# Designing a nanobody against a Caulobacter DUF736 protein

The target is a DUF736 domain-containing protein from Caulobacter.

Target sequence: MTTIGAFTQDGEAYVGQLSTLSQEASLRLVPAQKSGERQPDYRLLKMLGEGAGYLDCGAGWKVDDDSSGALVNVKIDDPAWAAPIHARLMRGEDHVLPLVWIRRADPPASPPTSG

Starting nanobody, numbered sequentially along the chain: QVQLVESGGGPVEAGGSLRLSCAASGRTFRIFAVAWFRQAPGKEREFLSVLFWGSGITSIADSVKGRFTMSRDPAKITVYLQMNGLKPEDTAVYYCAAMGFRDYKSLSNPGSYADWGQGTQVTVSS

This is the structural model for those sequences.
Amino acid sequence: MTTIGAFTQDGEAYVGQLSTLSQEASLRLVPAQKSGERQPDYRLLKMLGEGAGYLDCGAGWKVDDDSSGALVNVKIDDPAWAAPIHARLMRGEDHVLPLVWIRRADPPASPPTSG
Amino acid sequence: QVQLVESGGGPVEAGGSLRLSCAASGRTFRIFAVAWFRQAPGKEREFLSVLFWGSGITSIADSVKGRFTMSRDPAKITVYLQMNGLKPEDTAVYYCAAMGFRDYKSLSNPGSYADWGQGTQVTVSS
């Protein structure tokens, strides 16, 4: 499990940052209006700066059973990526809610071949 | 890197008020939180308050709760510390400091803050 960001709660929204070795972004998880079955609870927005607007970059789903400490399952995506990043917004201390990426084990991973 | 410049310090009579400002520039998109600390001569830096930049939510140290409040102006990329009911024991150099979340240890730990202002002197006479 790797912490890739941090948020604070702002009313019904969460506001924070993503920071990995290669990426930094100001992010917002804002409530979404559900209009259909299995619609996300949140839109994930990348903020582009003061007065510059935002880009939709993912979504979030509330965790109903928070026994693990998770509050929101977060999907982050970019058209340039081969696959989205899946992370969890976790309950934390001092108003700081970590965004945690959990690498899934790869049971069918091909054994390395020469070459 | 974030550059921070404090202003608004100076002499004030006991019971008086001051508003300190901390203007940020540079790579301000990296700011997760901004805090105020103070340091009296011969003492350790004391945590006073923190503001989470994105939300504007603040947390105030118990020692100054009810007298000090923190706020921001996002258009000016500036935070403020409003200090009321000042006492001679509030005499200190006041610093603002900025933190990205990667440096986080705790809100009150000066080591959590990578960027610091030069400080502004507040002197409260009795």
């Amino acid at each position: 499990m790797t912490t890739i960001g941090a948020f604070t709660q702002d009313g019904e929204a969460y506001v924070g940052q993503l920071s990995t070795l290669s990426q930094e972004a100001s992010l917002r998880l804002v409530p979404a209006q559900k209009s259909g079955e299995r619609q996300p609870d949140y839109r994930l927005l990348k903020m582009l700066g003061e007065g510059a607007g935002y880009l939709d970059c993912g979504a979030g789903w509330k965790v109903d059973d928070d026994s693990s400490g998770a509050l929101v399952n977060v999907k982050i995506d970019d058209p340039a990526w081969a696959a989205p990043i899946h992370a969890r917004l976790m309950r934390g201390e001092d108003h700081v809610l970590p965004l945690v990426w959990i690498r899934r084990a790869d049971p069918p991973a091909s054994p390395p071949t020469s070459g | 890197q974030v550059q921070l410049v404090e202003s608004g310090g100076g002499p004030v009579e006991a019971g008086g008020s001051l508003r300190l400002s901390c203007a940020a520039s540079g790579r301000t998109f990296r700011i997760f939180a901004v805090a105020w600390f103070r340091q009296a001569p011969g003492k350790e830096r004391e945590f006073l308050s923190v503001l989470f930049w994105g939300s504007g939510i603040t947390s105030i140290a118990d020692s100054v709760k009810g007298r000090f409040t923190m706020s921001r102006d996002p258009a000016k990329i500036t935070v403020y510390l409003q200090m009321n009911g000042l006492k001679p024991e509030d005499t200190a150099v006041y610093y603002c400091a900025a933190m990205g979340f990667r440096d986080y240890k705790s809100l009150s730990n000066p080591g959590s803050y990578a960027d610091w202002g030069q400080g502004t002197q507040v002197t409260v006479s009795s």

Structures and outcomes alike are computed rather than measured, with each effect drawn from comparing predicted interfaces.

## The aromatic contacts of CDR1 and CDR2

Q: What happens when the binder takes Phe32 to Val in CDR1 and Ile57 to Gln in CDR2?

A: The variant ranks far lower than the starting design, which remains the incumbent, or best so far. Phe32 lies against the target's Ala6, Phe7, Thr8, Gln17 and Val96, while Ile57 only grazes its Gln9. The variant cannot be placed reliably, so its contacts are unknown. Losing the ring is the likelier cause.

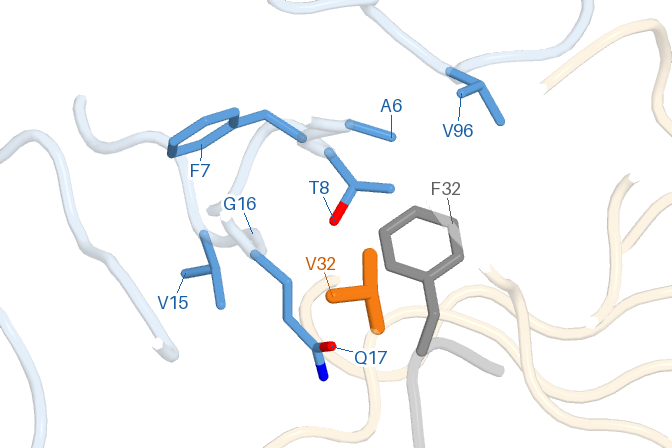
Phe32 to Val, with the old side chain gray, the new one orange, and target residues including Ala6, Thr8 and Gln17 blue. Here and below, any dashes link polar atoms that lie close in one sampled model; the discussion ignores those that don't recur across predictions.

Q: How does Phe52 to Val in CDR2 fare with Leu107 to Val in CDR3?

A: The calculation strongly disfavors the pair. In the incumbent, Phe52 covers the target's Thr8, His95 and Val96, and Leu107 meets its Asp94. No dependable arrangement emerges with the valines, which may be too short to reach these residues.

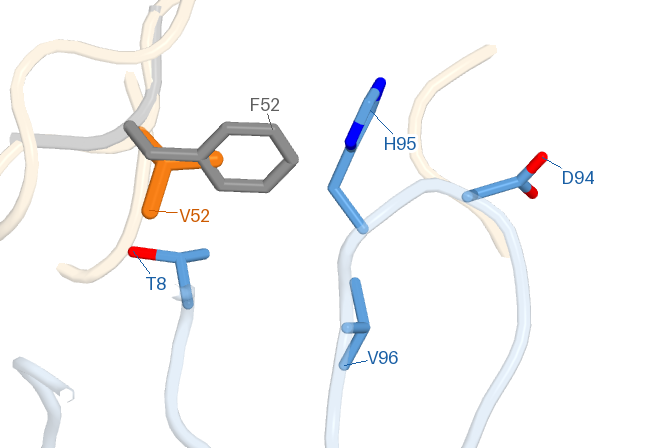
Phe52 to Val, overlaid on the earlier pose, near target Thr8, His95 and Val96.

Q: What about Arg30 to Asn with Phe32 to Met, both in CDR1?

A: This ranks far lower, and its placement is uncertain. Arg30 forms a salt bridge with target Glu24 and a backbone hydrogen bond to Gln17. Asparagine lacks the charge for that bridge, and methionine lacks a flat ring, so either could be responsible.

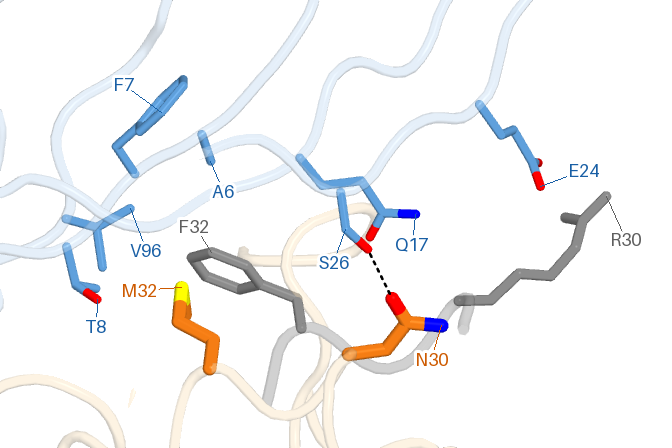
Arg30 to Asn and Phe32 to Met, with target Ala6, Gln17 and Glu24.

Q: Where does Phe32 to Thr rank when paired with Leu107 to Lys?

A: Far below the incumbent. Lysine could in principle pair with target Asp94, which Leu107 touches, but no trustworthy complex supports this. Threonine probably covers too little of the strand surface beneath Phe32.

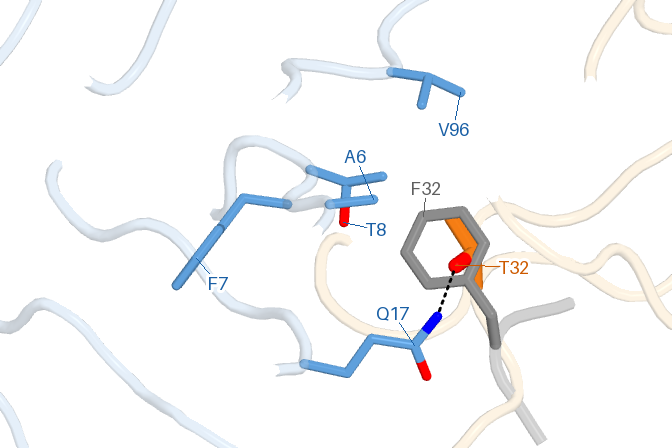
Phe32 to Thr beside target Ala6, Phe7, Thr8, Gln17 and Val96.

Q: What does Phe32 to Ser do alone?

A: It is heavily disfavored. This substitution by itself leaves the nanobody without a well-defined position, suggesting that the ring's broad contact from target Ala6 across to Val96 anchors the interface.

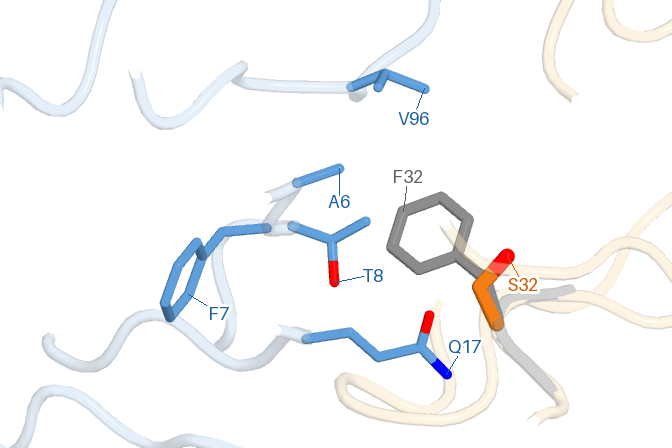
Phe32 to Ser, overlaid on the earlier pose, with target Ala6, Gln17 and Val96.

## The edge near target Val15 and Glu24

Q: What follows from Arg30 to Asp together with Gly54 to Lys in CDR2?

A: The variant ranks much lower, with no reliable geometry. Aspartate may repel target Glu24, the arginine's former partner. Gly54 only brushes target Val15, and the effect of a long, charged side chain there cannot be separated out.

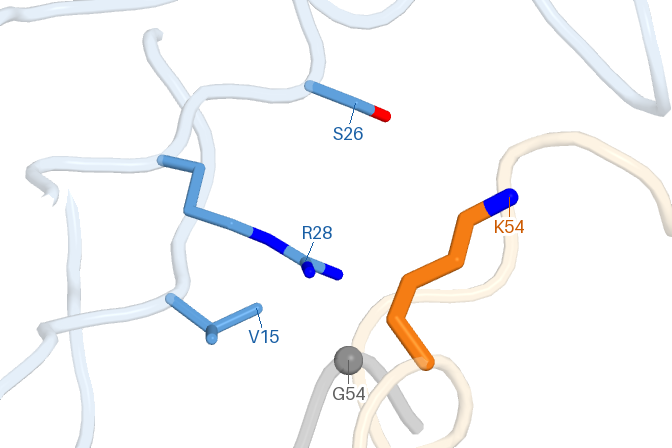
Gly54 to Lys near target Val15, Ser26 and Arg28.

Q: And Arg30 to Lys with Gly54 to Thr?

A: The calculation strongly disfavors this too, and finds no convincing fit. Lysine keeps the charge but may not reproduce arginine's geometry at target Glu24. Alternatively, branched threonine may strain the loop beside target Val15.

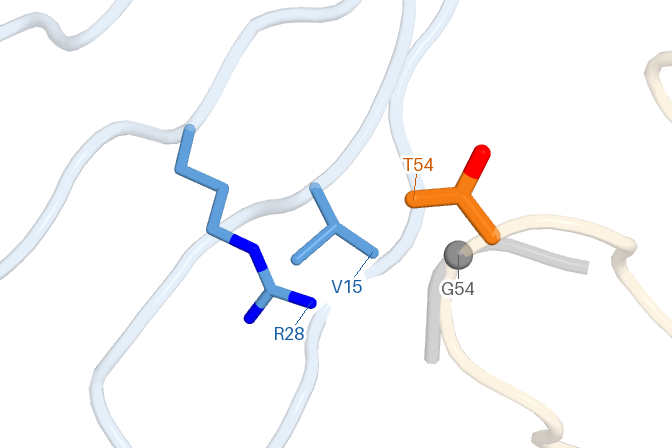
Gly54 to Thr near target Val15 and Arg28.

Q: How do Phe29 to Leu in CDR1 and Leu107 to Tyr compare with the incumbent?

A: They rank about level and are not carried forward. Leu29 keeps the backbone hydrogen bond to target Gln17, adds one to Ser26 and touches Gly49, while Tyr107 still rests on target Asp94. Binder Ser55 gains a backbone hydrogen bond to target Thr8, but Phe52 loses target His95. Both substituted positions seem to tolerate other sizeable, uncharged residues.

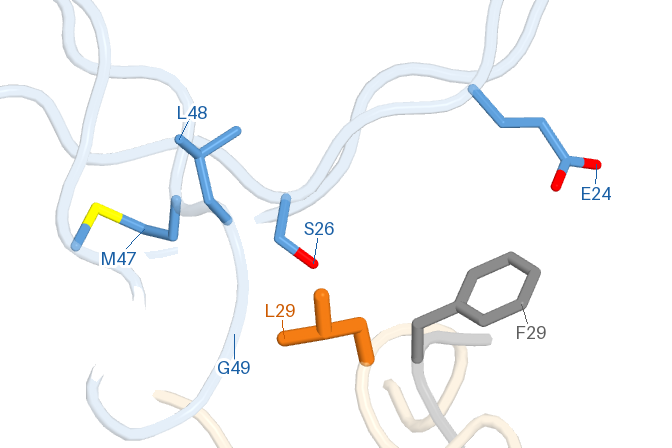
Phe29 to Leu with target Glu24, Ser26 and Gly49.

## CDR2 and the target's His95 loop

Q: What is the effect of Ser59 to Phe in CDR2?

A: It ranks higher and becomes the incumbent. Serine has no consistent partner, whereas phenylalanine lies against target His95, plausibly because its ring can span the gap. Elsewhere, binder Phe29, Ile57 and Phe101 gain contact with target Glu24, Asp10 and Thr3 respectively, and Arg30 loses its backbone bond to target Gln17.

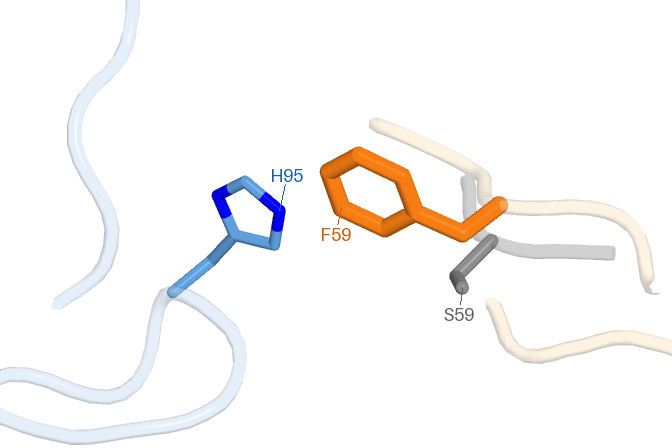
Ser59 to Phe beside target His95.

## Across the target's strands

Q: With Phe59 in place, how do Phe29 to Trp and Phe32 to Val fare?

A: They rank far lower, and the complex becomes ill-defined. In the incumbent, Phe29 leans on target Glu24, and Phe32 on target Ala6, Phe7, Gln17 and Val96. A bigger ring at 29 apparently cannot make up for the one missing at 32.

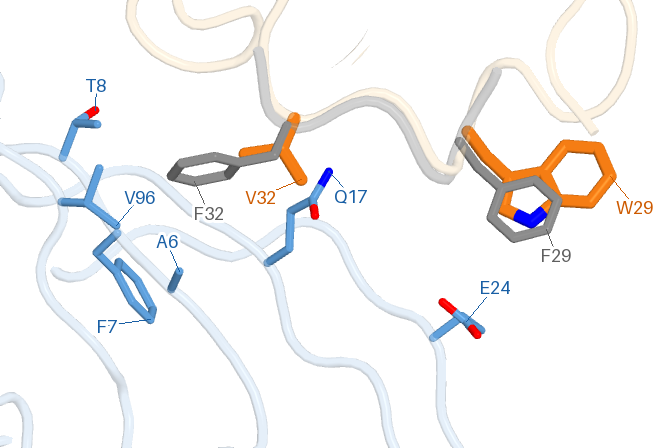
Phe29 to Trp and Phe32 to Val, overlaid on the earlier pose, with target Ala6, Gln17 and Glu24.

Q: What does Phe32 to Gln do by itself?

A: The calculation sharply disfavors it and cannot settle on a placement. Glutamine is longer than serine, yet a flexible polar chain seems no substitute for a ring against target Ala6, Phe7 and Val96.

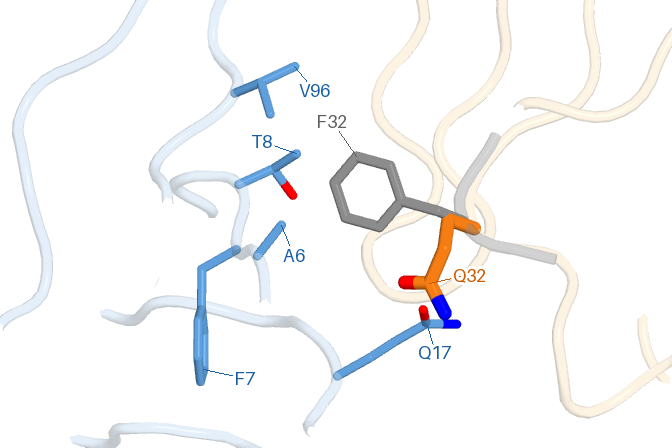
Phe32 to Gln, overlaid on the earlier pose, near target Ala6, Phe7 and Val96.

Q: What comes of Phe101 to Ile and Leu107 to Arg, both in CDR3?

A: The pair ranks far lower, leaving no credible contacts to inspect. Phe101 spreads over the target strand from Thr3 to Ala6 and reaches its Gln17 and Ser19. Leu107 touches target Asp94 and makes a backbone hydrogen bond to it. Isoleucine may fit the strand poorly, or arginine may unsettle the loop contact.

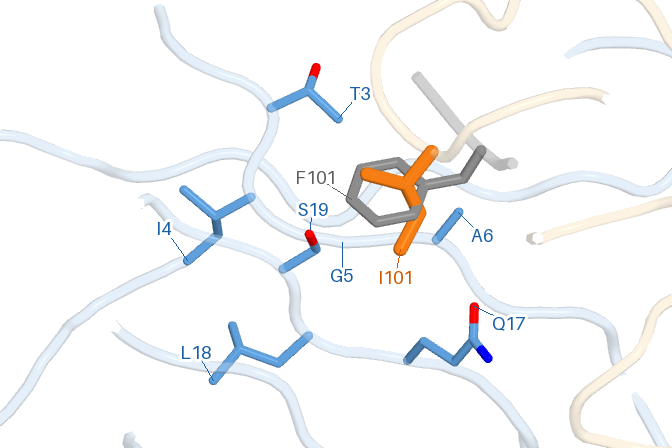
Phe101 to Ile over target Thr3 to Ala6, Gln17 and Ser19.

Q: What comes of Gly54 to Leu and Phe101 to Trp?

A: This variant is favored and takes over as incumbent. Leu54 fits against target Val15, Gly16, Gln17 and Ser26, where glycine made little contact. Trp101 keeps the strand contacts and hydrogen-bonds to target Ser19, although binder Arg102 loses a bond to the backbone of target Thr3. Added nonpolar coverage and tryptophan's ring NH could both contribute.

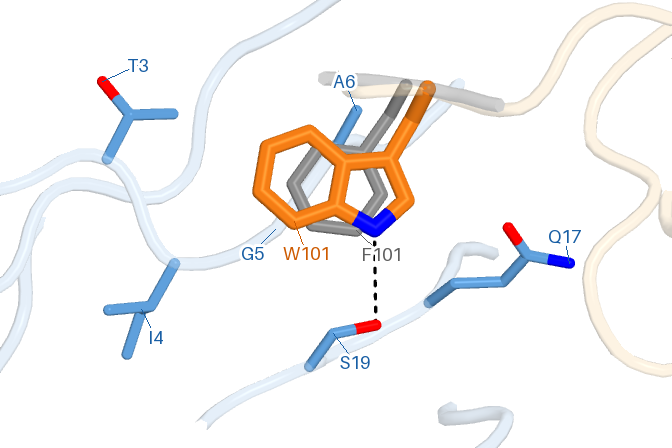
Phe101 to Trp with target Thr3 to Ala6, Gln17 and Ser19.

Q: How does Phe29 to Glu do alongside Trp101 to Ser?

A: It ranks lower, so the incumbent stays. Glu29 retains the backbone bond to target Gln17 but no longer touches the like-charged Glu24. Ser101 reaches only target Gly5 and Ala6, losing the bond to Ser19. Binder Arg102 now rests on Ser19, shifting its hydrogen bond from that residue's backbone to Thr3's. Reduced aromatic coverage at either position could explain the drop.

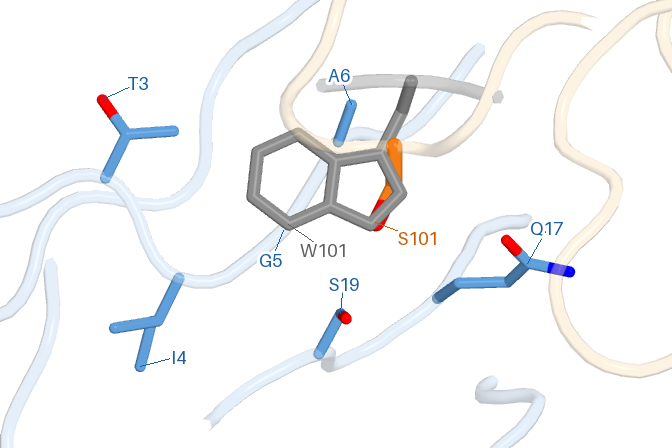
Trp101 to Ser above target Gly5, Ala6 and Ser19.

## The margins near target Asp10 and Asp94

Q: What happens with Ile57 to His in CDR2 and Tyr104 to Phe in CDR3?

A: The variant ranks higher, and both substitutions are kept. Ile57 skims target Gln9 and Asp10, while His57 has no lasting contact. Phe104 stays against target Asp94 and Val96 but gives up tyrosine's hydrogen bonds to Asp94 and the Glu93 backbone. Binder Phe52 gains target His95, and Leu54 loses target Gln17. These contacts do not clearly explain the gain.

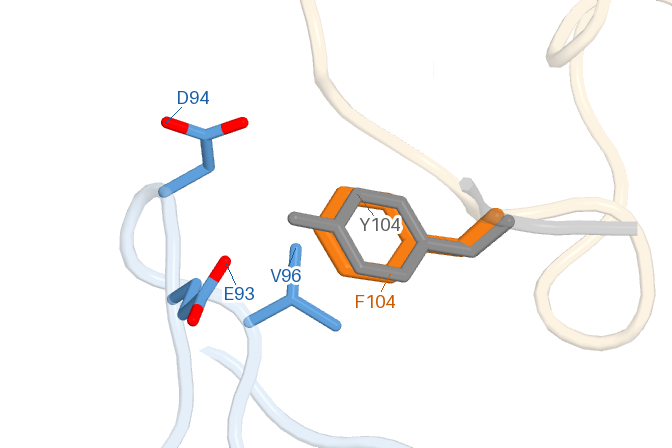
Tyr104 to Phe beside target Glu93, Asp94 and Val96.

## The whole interface

The best design overall combines Gly54 to Leu, Ile57 to His, Ser59 to Phe, Phe101 to Trp and Tyr104 to Phe. It ranks far higher than the start, with a confidently predicted interface.

Final sequence: QVQLVESGGGPVEAGGSLRLSCAASGRTFRIFAVAWFRQAPGKEREFLSVLFWLSGHTFIADSVKGRFTMSRDPAKITVYLQMNGLKPEDTAVYYCAAMGWRDFKSLSNPGSYADWGQGTQVTVSS

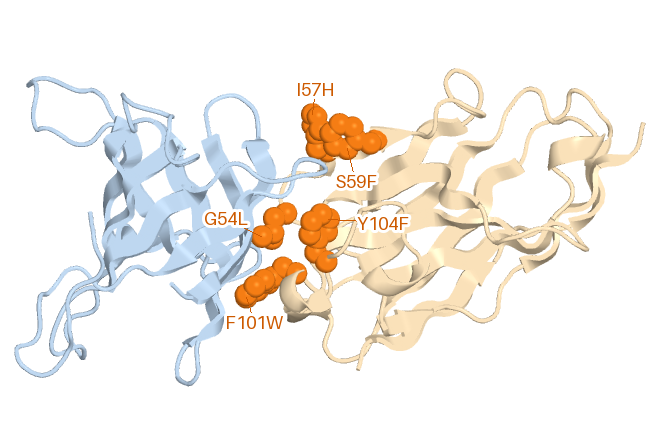
The final complex, with the target pale blue, the binder pale orange and side chains that differ from the start as orange spheres.

The predictions favor broad aromatic coverage of the target's strands. Binder Phe32 has the clearest support, since every variant replacing it ranks far lower. A large ring also appears to suit position 101, where tryptophan covers target Thr3 to Ala6 and bonds to Ser19, though its benefit is seen only alongside Leu54 on target Val15.

Against the target loop from Asp94 to Val96, the favored design presents nonpolar side chains: Phe52, Phe59, Phe104 and Leu107, of which only Phe59 is tested alone. Hydrogen bonds involving backbone atoms link binder positions 29 and 31 to target Gln17, and Arg102 to target Ser19.

Above all, the predictions argue against removing the ring at 32. With less certainty, because the substitutions come in pairs, they also disfavor smaller residues at 52 and 101, replacing Arg30, and a positive charge at 107.